A protein surface made largely of β-strands, with nonpolar side chains exposed and charged residues around them, poses a mixed chemical problem. A binder has to cover the greasy atoms, satisfy any backbone groups it buries, and accommodate the neighboring charges. The surface here belongs to hypoxia-inducible factor-proline dioxygenase, an enzyme of cellular oxygen sensing, and the binder is a nanobody. All structures are computed rather than measured, so every effect on binding is a prediction.

Target sequence: MVACYPGNGTGYVKHVDNPSHDGRCITCIYYLNKNWTEEHGGVLRIFPEGKSYVADVQPLFDRLLFFWSDRRNPHEVQPSYSSRYAITVWYFDAAERAEAKRTCASVSVLTENNCTGQRG

Starting nanobody: DVQLVESGGGLVQAGGSLRLSCAASGFTSDNWAMYWGRQAPGKGREWVSGIVLLIGFIYYASSVKGRFTISRDNAKNTLYLQMNNLKPEDTALYYCATTEGIFRPGSLAYAYWGQGTQVTVSS

Numbering runs sequentially along each chain and follows no antibody scheme. All three binding loops of the nanobody, CDR1, CDR2 and CDR3, meet the target around the strand that carries its L64, L65, F66, F67 and W68. Each step makes one or more replacements in the parent, the best design so far, and is judged against it.

Step 1 is V52->S in CDR2, where the valine rests against the target's F66. The variant is far inferior by the score, and it cannot be placed on the target with confidence. Serine is smaller and polar, so it probably removes nonpolar cover from the ring and brings a hydroxyl that is costly to bury.

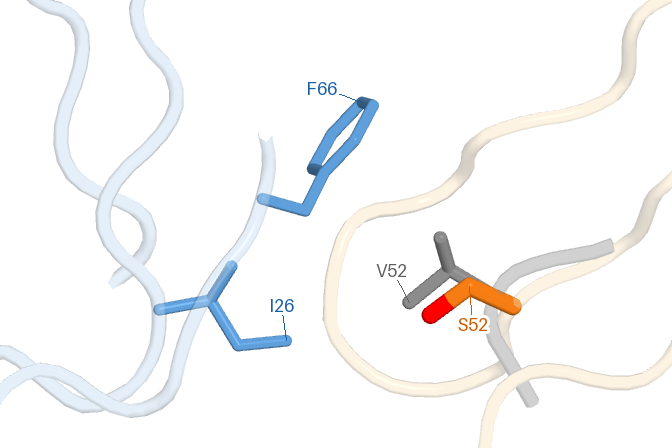
V52->S laid onto the parent's pose near target I26 and F66, with the old side chain in gray, the new one in orange and target residues in blue. Throughout, dashed lines are the polar contacts of just the one model drawn; the text goes by what most predictions agree on, which may be fewer bonds.

Step 2, Y110->R, changes a CDR3 tyrosine that lies against Y53 and A55 of the target. This is expected to hurt badly. No reliable pose emerges, but a flexible, charged arginine is plausibly a poor substitute for a flat ring on this uncharged patch.

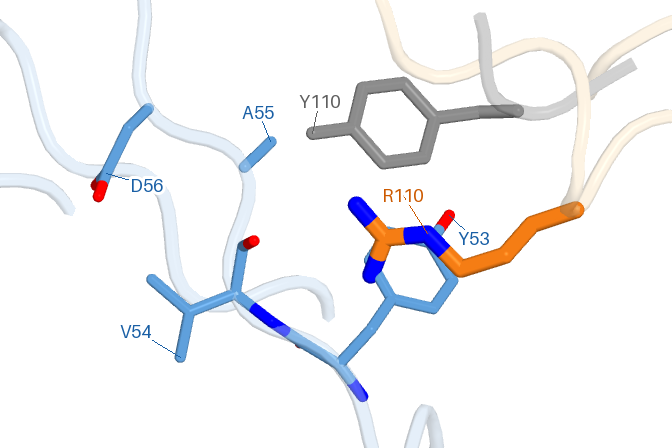
Y110->R overlaid on the parent's pose, with target Y53, V54, A55 and D56.

In step 3, I102->V shortens a CDR3 side chain that sits among the target's I46, L65 and F67. The variant underperforms in silico by a wide margin, and its position is uncertain. Valine keeps the branching and lacks just one carbon, which suggests that the full reach of isoleucine matters in this nonpolar cluster.

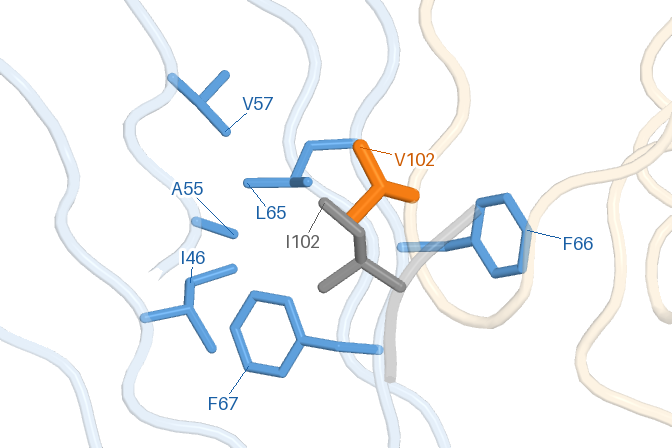
I102->V among target I46, L65, F67 and their neighbors.

Step 4 makes the replacement F103->V. This CDR3 phenylalanine both presses on the target's F66 and shares a backbone-to-backbone hydrogen bond with it. The modelled interface deteriorates sharply, leaving no trustworthy pose. Valine has the same backbone groups, so the loss of the broad aromatic side chain is the likelier cause.

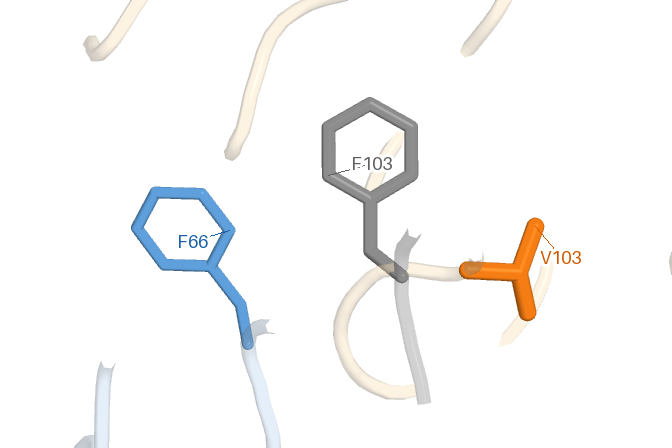
F103->V superimposed on the parent's pose beside target F66.

Step 5 combines E100->V + F103->W. In the parent, E100 of CDR3 touches the target's K51 and has a backbone hydrogen bond with its Y53, while F103 engages its F66. The pair is inferior by the score, and its contacts cannot be read reliably. Removing an acid near a lysine could be responsible, as could the bulk of tryptophan.

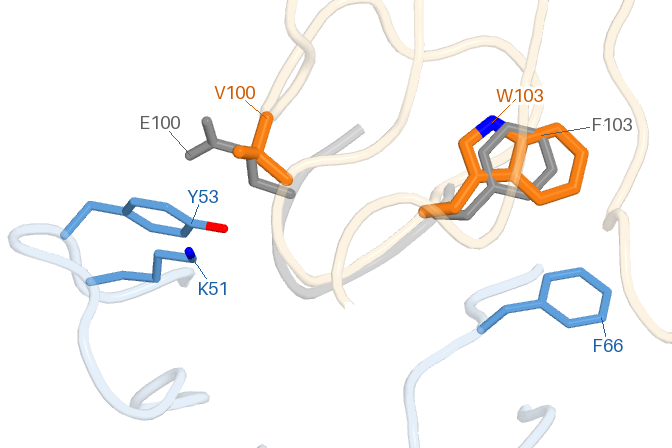
E100->V + F103->W with target K51, Y53 and F66.

Step 6, E100->H, changes only that glutamate beside the target's K51 and Y53. It is expected to hurt, and no dependable binding geometry results. Histidine is mostly neutral, so, like valine, it may miss the attraction that a negative side chain has for the lysine.

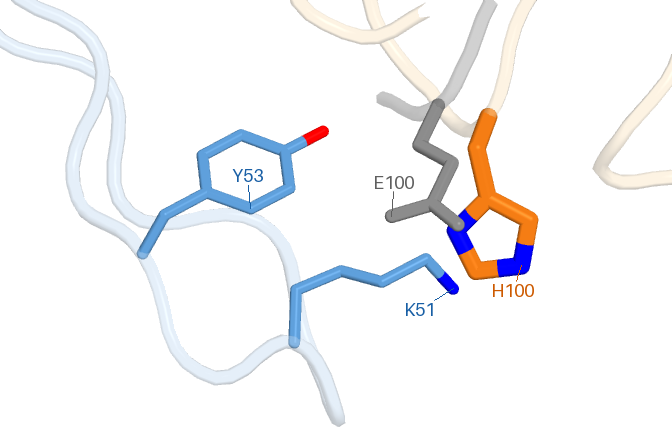
E100->H next to target K51 and Y53.

Step 7 moves to CDR1 with S29->Y, at a serine that only grazes the target's W68 and R72. This variant underperforms in silico and has no settled pose. Such light contacts do not explain the loss, although a large ring may be hard to fit at this edge.

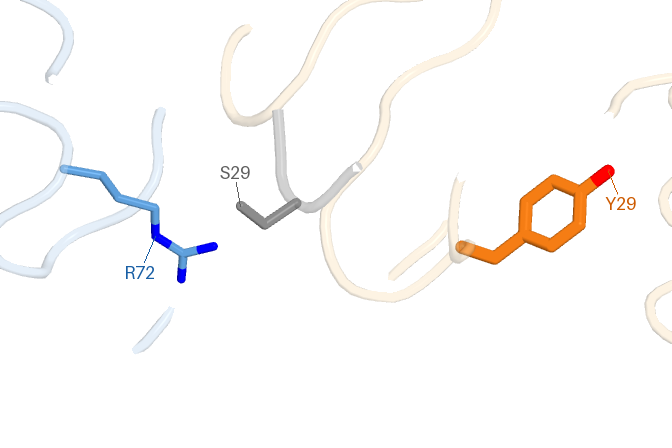
S29->Y laid onto the parent's pose near target R72.

Step 8 pairs F57->V + R104->W. F57 of CDR2 covers the target's L64 and F66, and R104 of CDR3 lies against the target's R63, positive charge beside positive charge. The modelled interface deteriorates, and the placement becomes doubtful. Any relief from repulsion may be outweighed by the lost phenyl ring or by an ill-fitting tryptophan; the step cannot separate these.

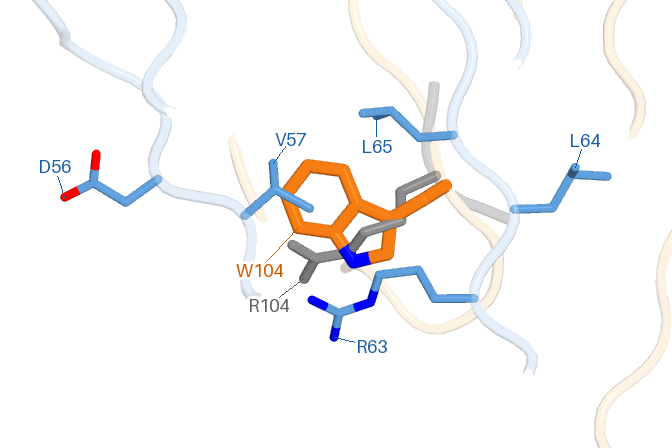
R104->W with target D56, V57, R63, L64 and L65.

Step 9 is F57->I + I102->V, altering the ring on the target's L64 and F66 and the isoleucine against its I46, L65 and F67. By the score the result is far inferior, with no credible pose. The valine at 102 causes a large loss on its own in step 3, so little can be inferred about isoleucine at 57.

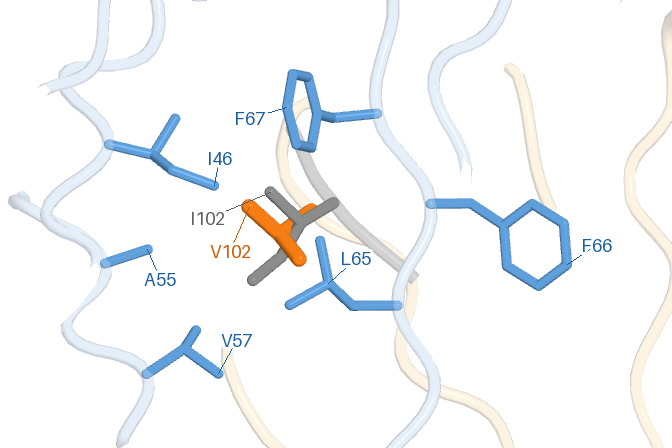
I102->V with target residues including I46, L65 and F67.

Step 10, F103->Y, adds a hydroxyl to the binder residue that packs and pairs its backbone with the target's F66. The modelled interface improves greatly, and this variant becomes the parent. Y103 keeps both interactions, and elsewhere the binder's S29 gains a hydrogen bond to the target's R72. Tyrosine may preserve the ring's fit while offering a more water-compatible tip, but the local contacts do not explain so large a gain.

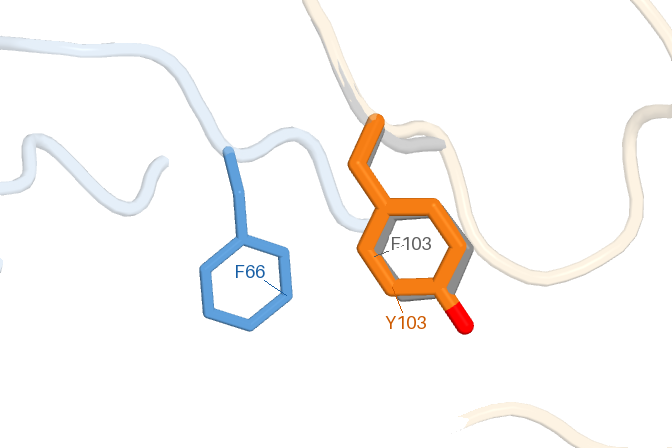
F103->Y beside target F66.

Step 11 is D30->L, at a CDR1 aspartate that forms a salt bridge with the target's K51. The replacement is expected to hurt severely, and the variant finds no convincing pose. Leucine cannot pair with a charge, and in this parent the salt bridge may help hold CDR1 in place.

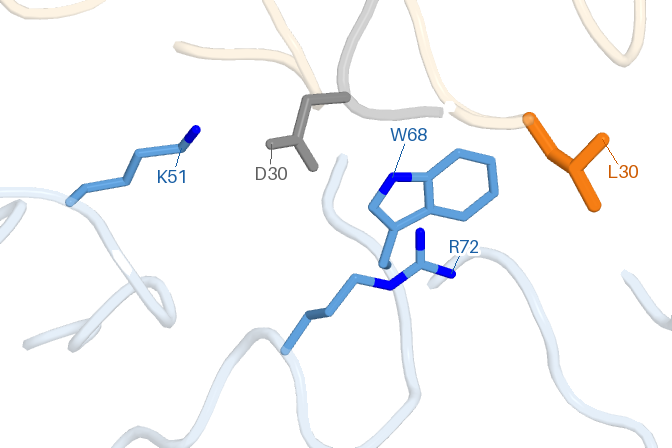
D30->L overlaid on the parent's pose, with target K51, W68 and R72.

Step 12 joins D30->Y + Y110->N, changing the partner of the target's K51 and the ring that lies on its Y53 and A55. The combination underperforms heavily in silico, and its arrangement is unresolved. It gives up both a charge pair and an aromatic surface, and steps 2 and 11 suggest that either could be costly here.

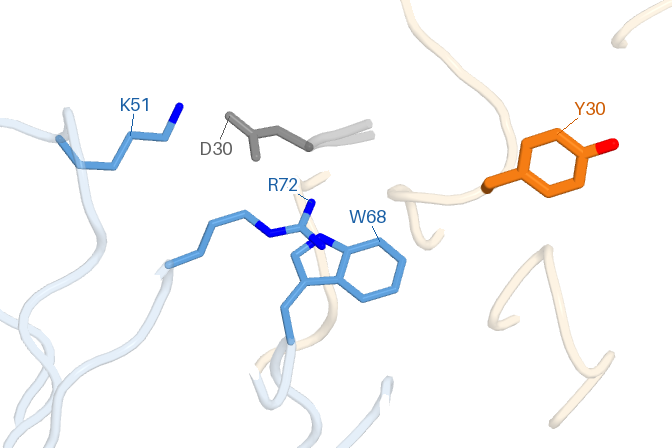
D30->Y superimposed on the parent's pose near target K51, W68 and R72.

In step 13, W32->L replaces a CDR1 tryptophan that contacts the target's F66, F67 and W68. The variant is superior by the score and is carried forward along with Y103. L32 keeps those neighbors and also reaches the target's I26, so the smaller side chain may settle more closely into the nonpolar patch.

The loop's polar contacts shift as well. The binder's D30 trades its salt bridge with target K51 for one with R72 and gains a backbone hydrogen bond to W68. The binder's S29 loses its own backbone bond to W68, and its bond to R72 now involves the backbone. A replacement can thus change the jobs of nearby residues.

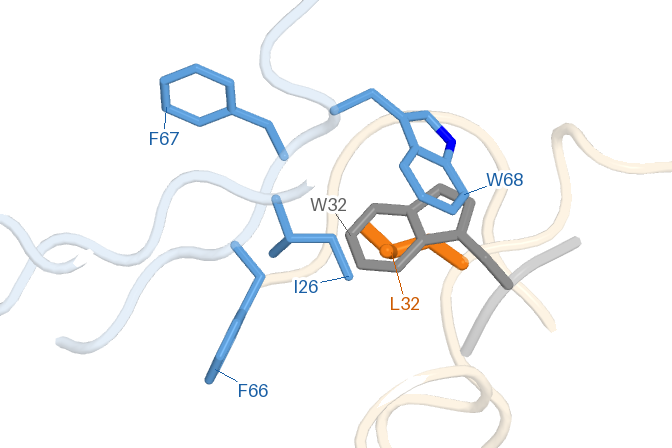
W32->L with target I26, F66, F67 and W68.

Step 14 is D30->I + R104->I. D30 now bonds with the target's W68 and R72, while R104 still sits by the like charge of target R63. Together the replacements are expected to help, and both enter the parent. I30 leans on W68, and I104 lies against the target's V57, R63 and L65. The binder's E100 gains a backbone hydrogen bond to W68, while S29 loses its bond to R72.

Exchanging charge repulsion for nonpolar packing is a plausible reason, though neither replacement is tested alone. The contrast with step 11 may reflect the rearranged CDR1 contacts, the different shape of isoleucine, or a gain at 104 that masks a cost at 30.

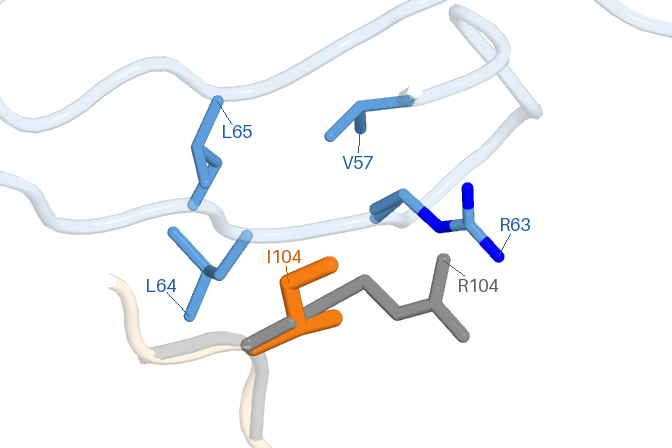
R104->I with target V57, R63, L64 and L65.

Step 15, Y103->V, takes the ring from the residue that lies on the target's F66 and bonds to its backbone. The variant is inferior by the score. V103 retains both kinds of contact, but the binder's I104 loses touch with target L65, while its I55 picks up F66. As in step 4, an aromatic ring appears to supply something valine cannot, perhaps support for the neighboring stretch of CDR3.

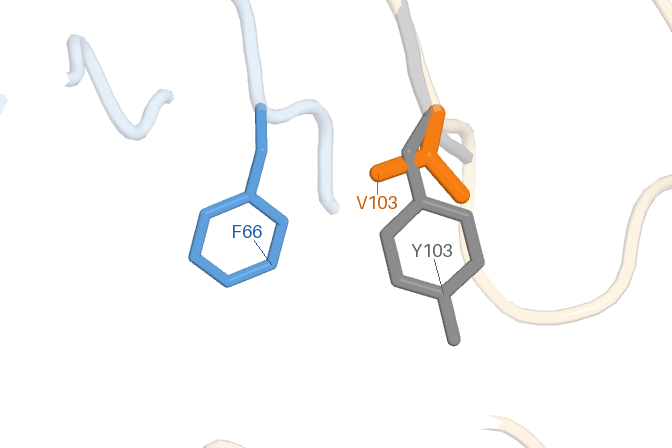
Y103->V beside target F66.

Step 16 makes L108->V at a CDR3 position with no persistent contact to the target. The score is essentially unchanged, so the parent stays. Valine makes no lasting contact either, which probably explains why this conservative trim matters so little.

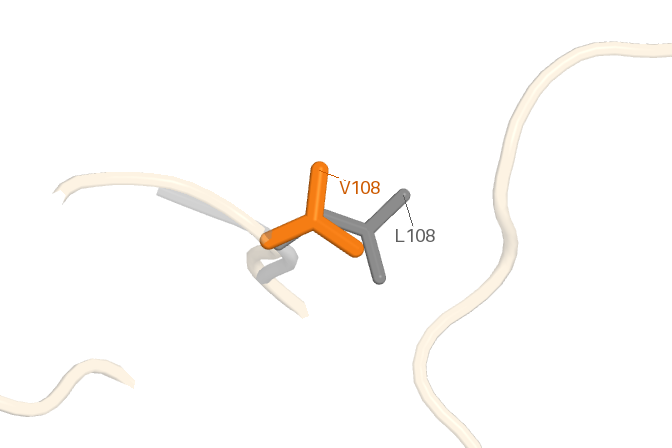
L108->V, with no target residue close enough to be drawn.

Step 17 brings together I55->T + Y110->W. I55 of CDR2 touches the target's Y91, and Y110 covers its Y53 and A55. The variant performs about as well as the parent in silico and is not kept. Both new residues hold the same partners. Unless opposing effects cancel, position 55 tolerates some polarity and position 110 accepts another aromatic ring.

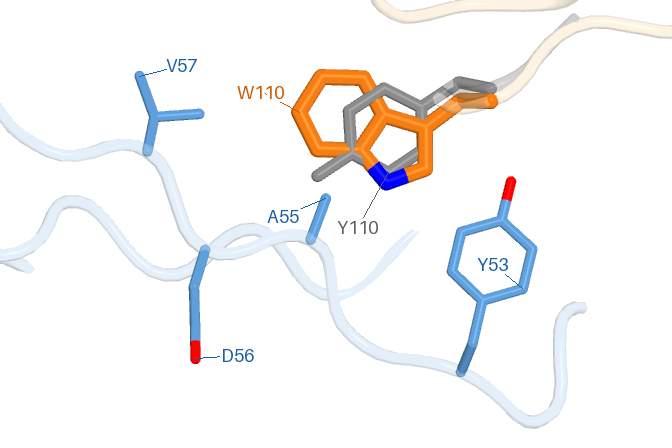
Y110->W with target Y53, A55, D56 and V57.

Step 18 is L32->I + L54->R. L32 meets the target's I26, F66, F67 and W68, and L54 of CDR2 meets its I26 and W68. The modelled interface neither improves nor deteriorates appreciably, and the parent is retained. I32 keeps the same neighbors, while R54 stays on I26, leaves W68 and forms a salt bridge with target D93. The binder's I30 adds a backbone hydrogen bond to W68, and its I55 reaches F66. The new charge pair may only repay the lost packing and the cost of stripping away water.

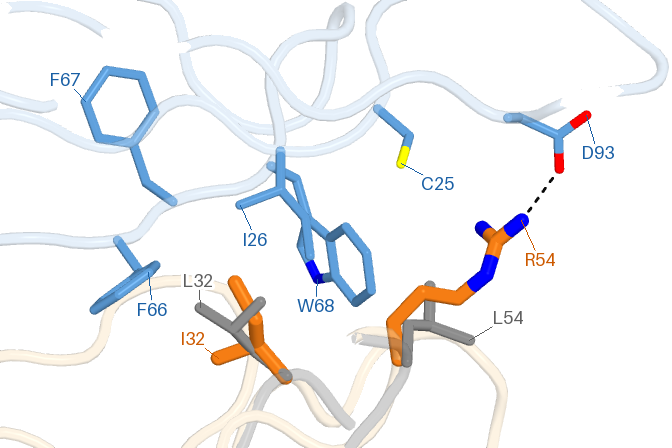
L32->I + L54->R with target residues including I26, F66, W68 and D93.

The best design overall is the one from step 14, carrying D30->I + W32->L + F103->Y + R104->I. It is far superior to the starting nanobody by the score, and its interface is predicted with confidence.

Final nanobody: DVQLVESGGGLVQAGGSLRLSCAASGFTSINLAMYWGRQAPGKGREWVSGIVLLIGFIYYASSVKGRFTISRDNAKNTLYLQMNNLKPEDTALYYCATTEGIYIPGSLAYAYWGQGTQVTVSS

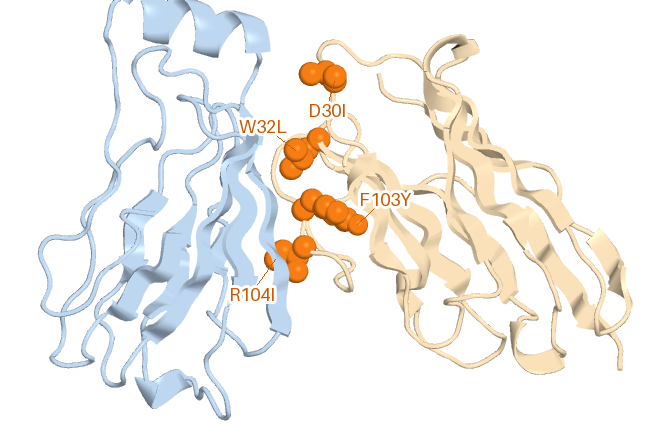
The whole final complex, with the target in pale blue, the binder in pale orange and the side chains that differ from the start as orange spheres.

For this target, the predictions favor a binder that pairs its CDR3 backbone with the central strand and surrounds that pairing with well-fitted nonpolar side chains. In the final model, the binder's G101 and Y103 bond to the backbones of target W68 and F66, respectively. Tyrosine is the preferred residue at binder position 103. Position 102 favors a full-length isoleucine, which ends up against target I46 and P48, and position 110 favors an aromatic ring over target Y53 and A55. The binder's V52, F57 and P105 complete the cover around target F66, together with a medium aliphatic residue at 32.

Toward the edges, the models favor keeping glutamate at 100, which ends in a salt bridge with target K51, and they favor isoleucines at 30 and 104 as a pair. Positions 54, 55 and 108 appear more permissive. The changes to avoid are serine at 52, valine at 102 or 103, a bulky ring at 29 and loss of the ring at 110. A positive charge facing target R63 is probably also unhelpful. Salt bridges are best judged in their current surroundings, since a variant can lose one and rank higher, or gain one with no predicted benefit.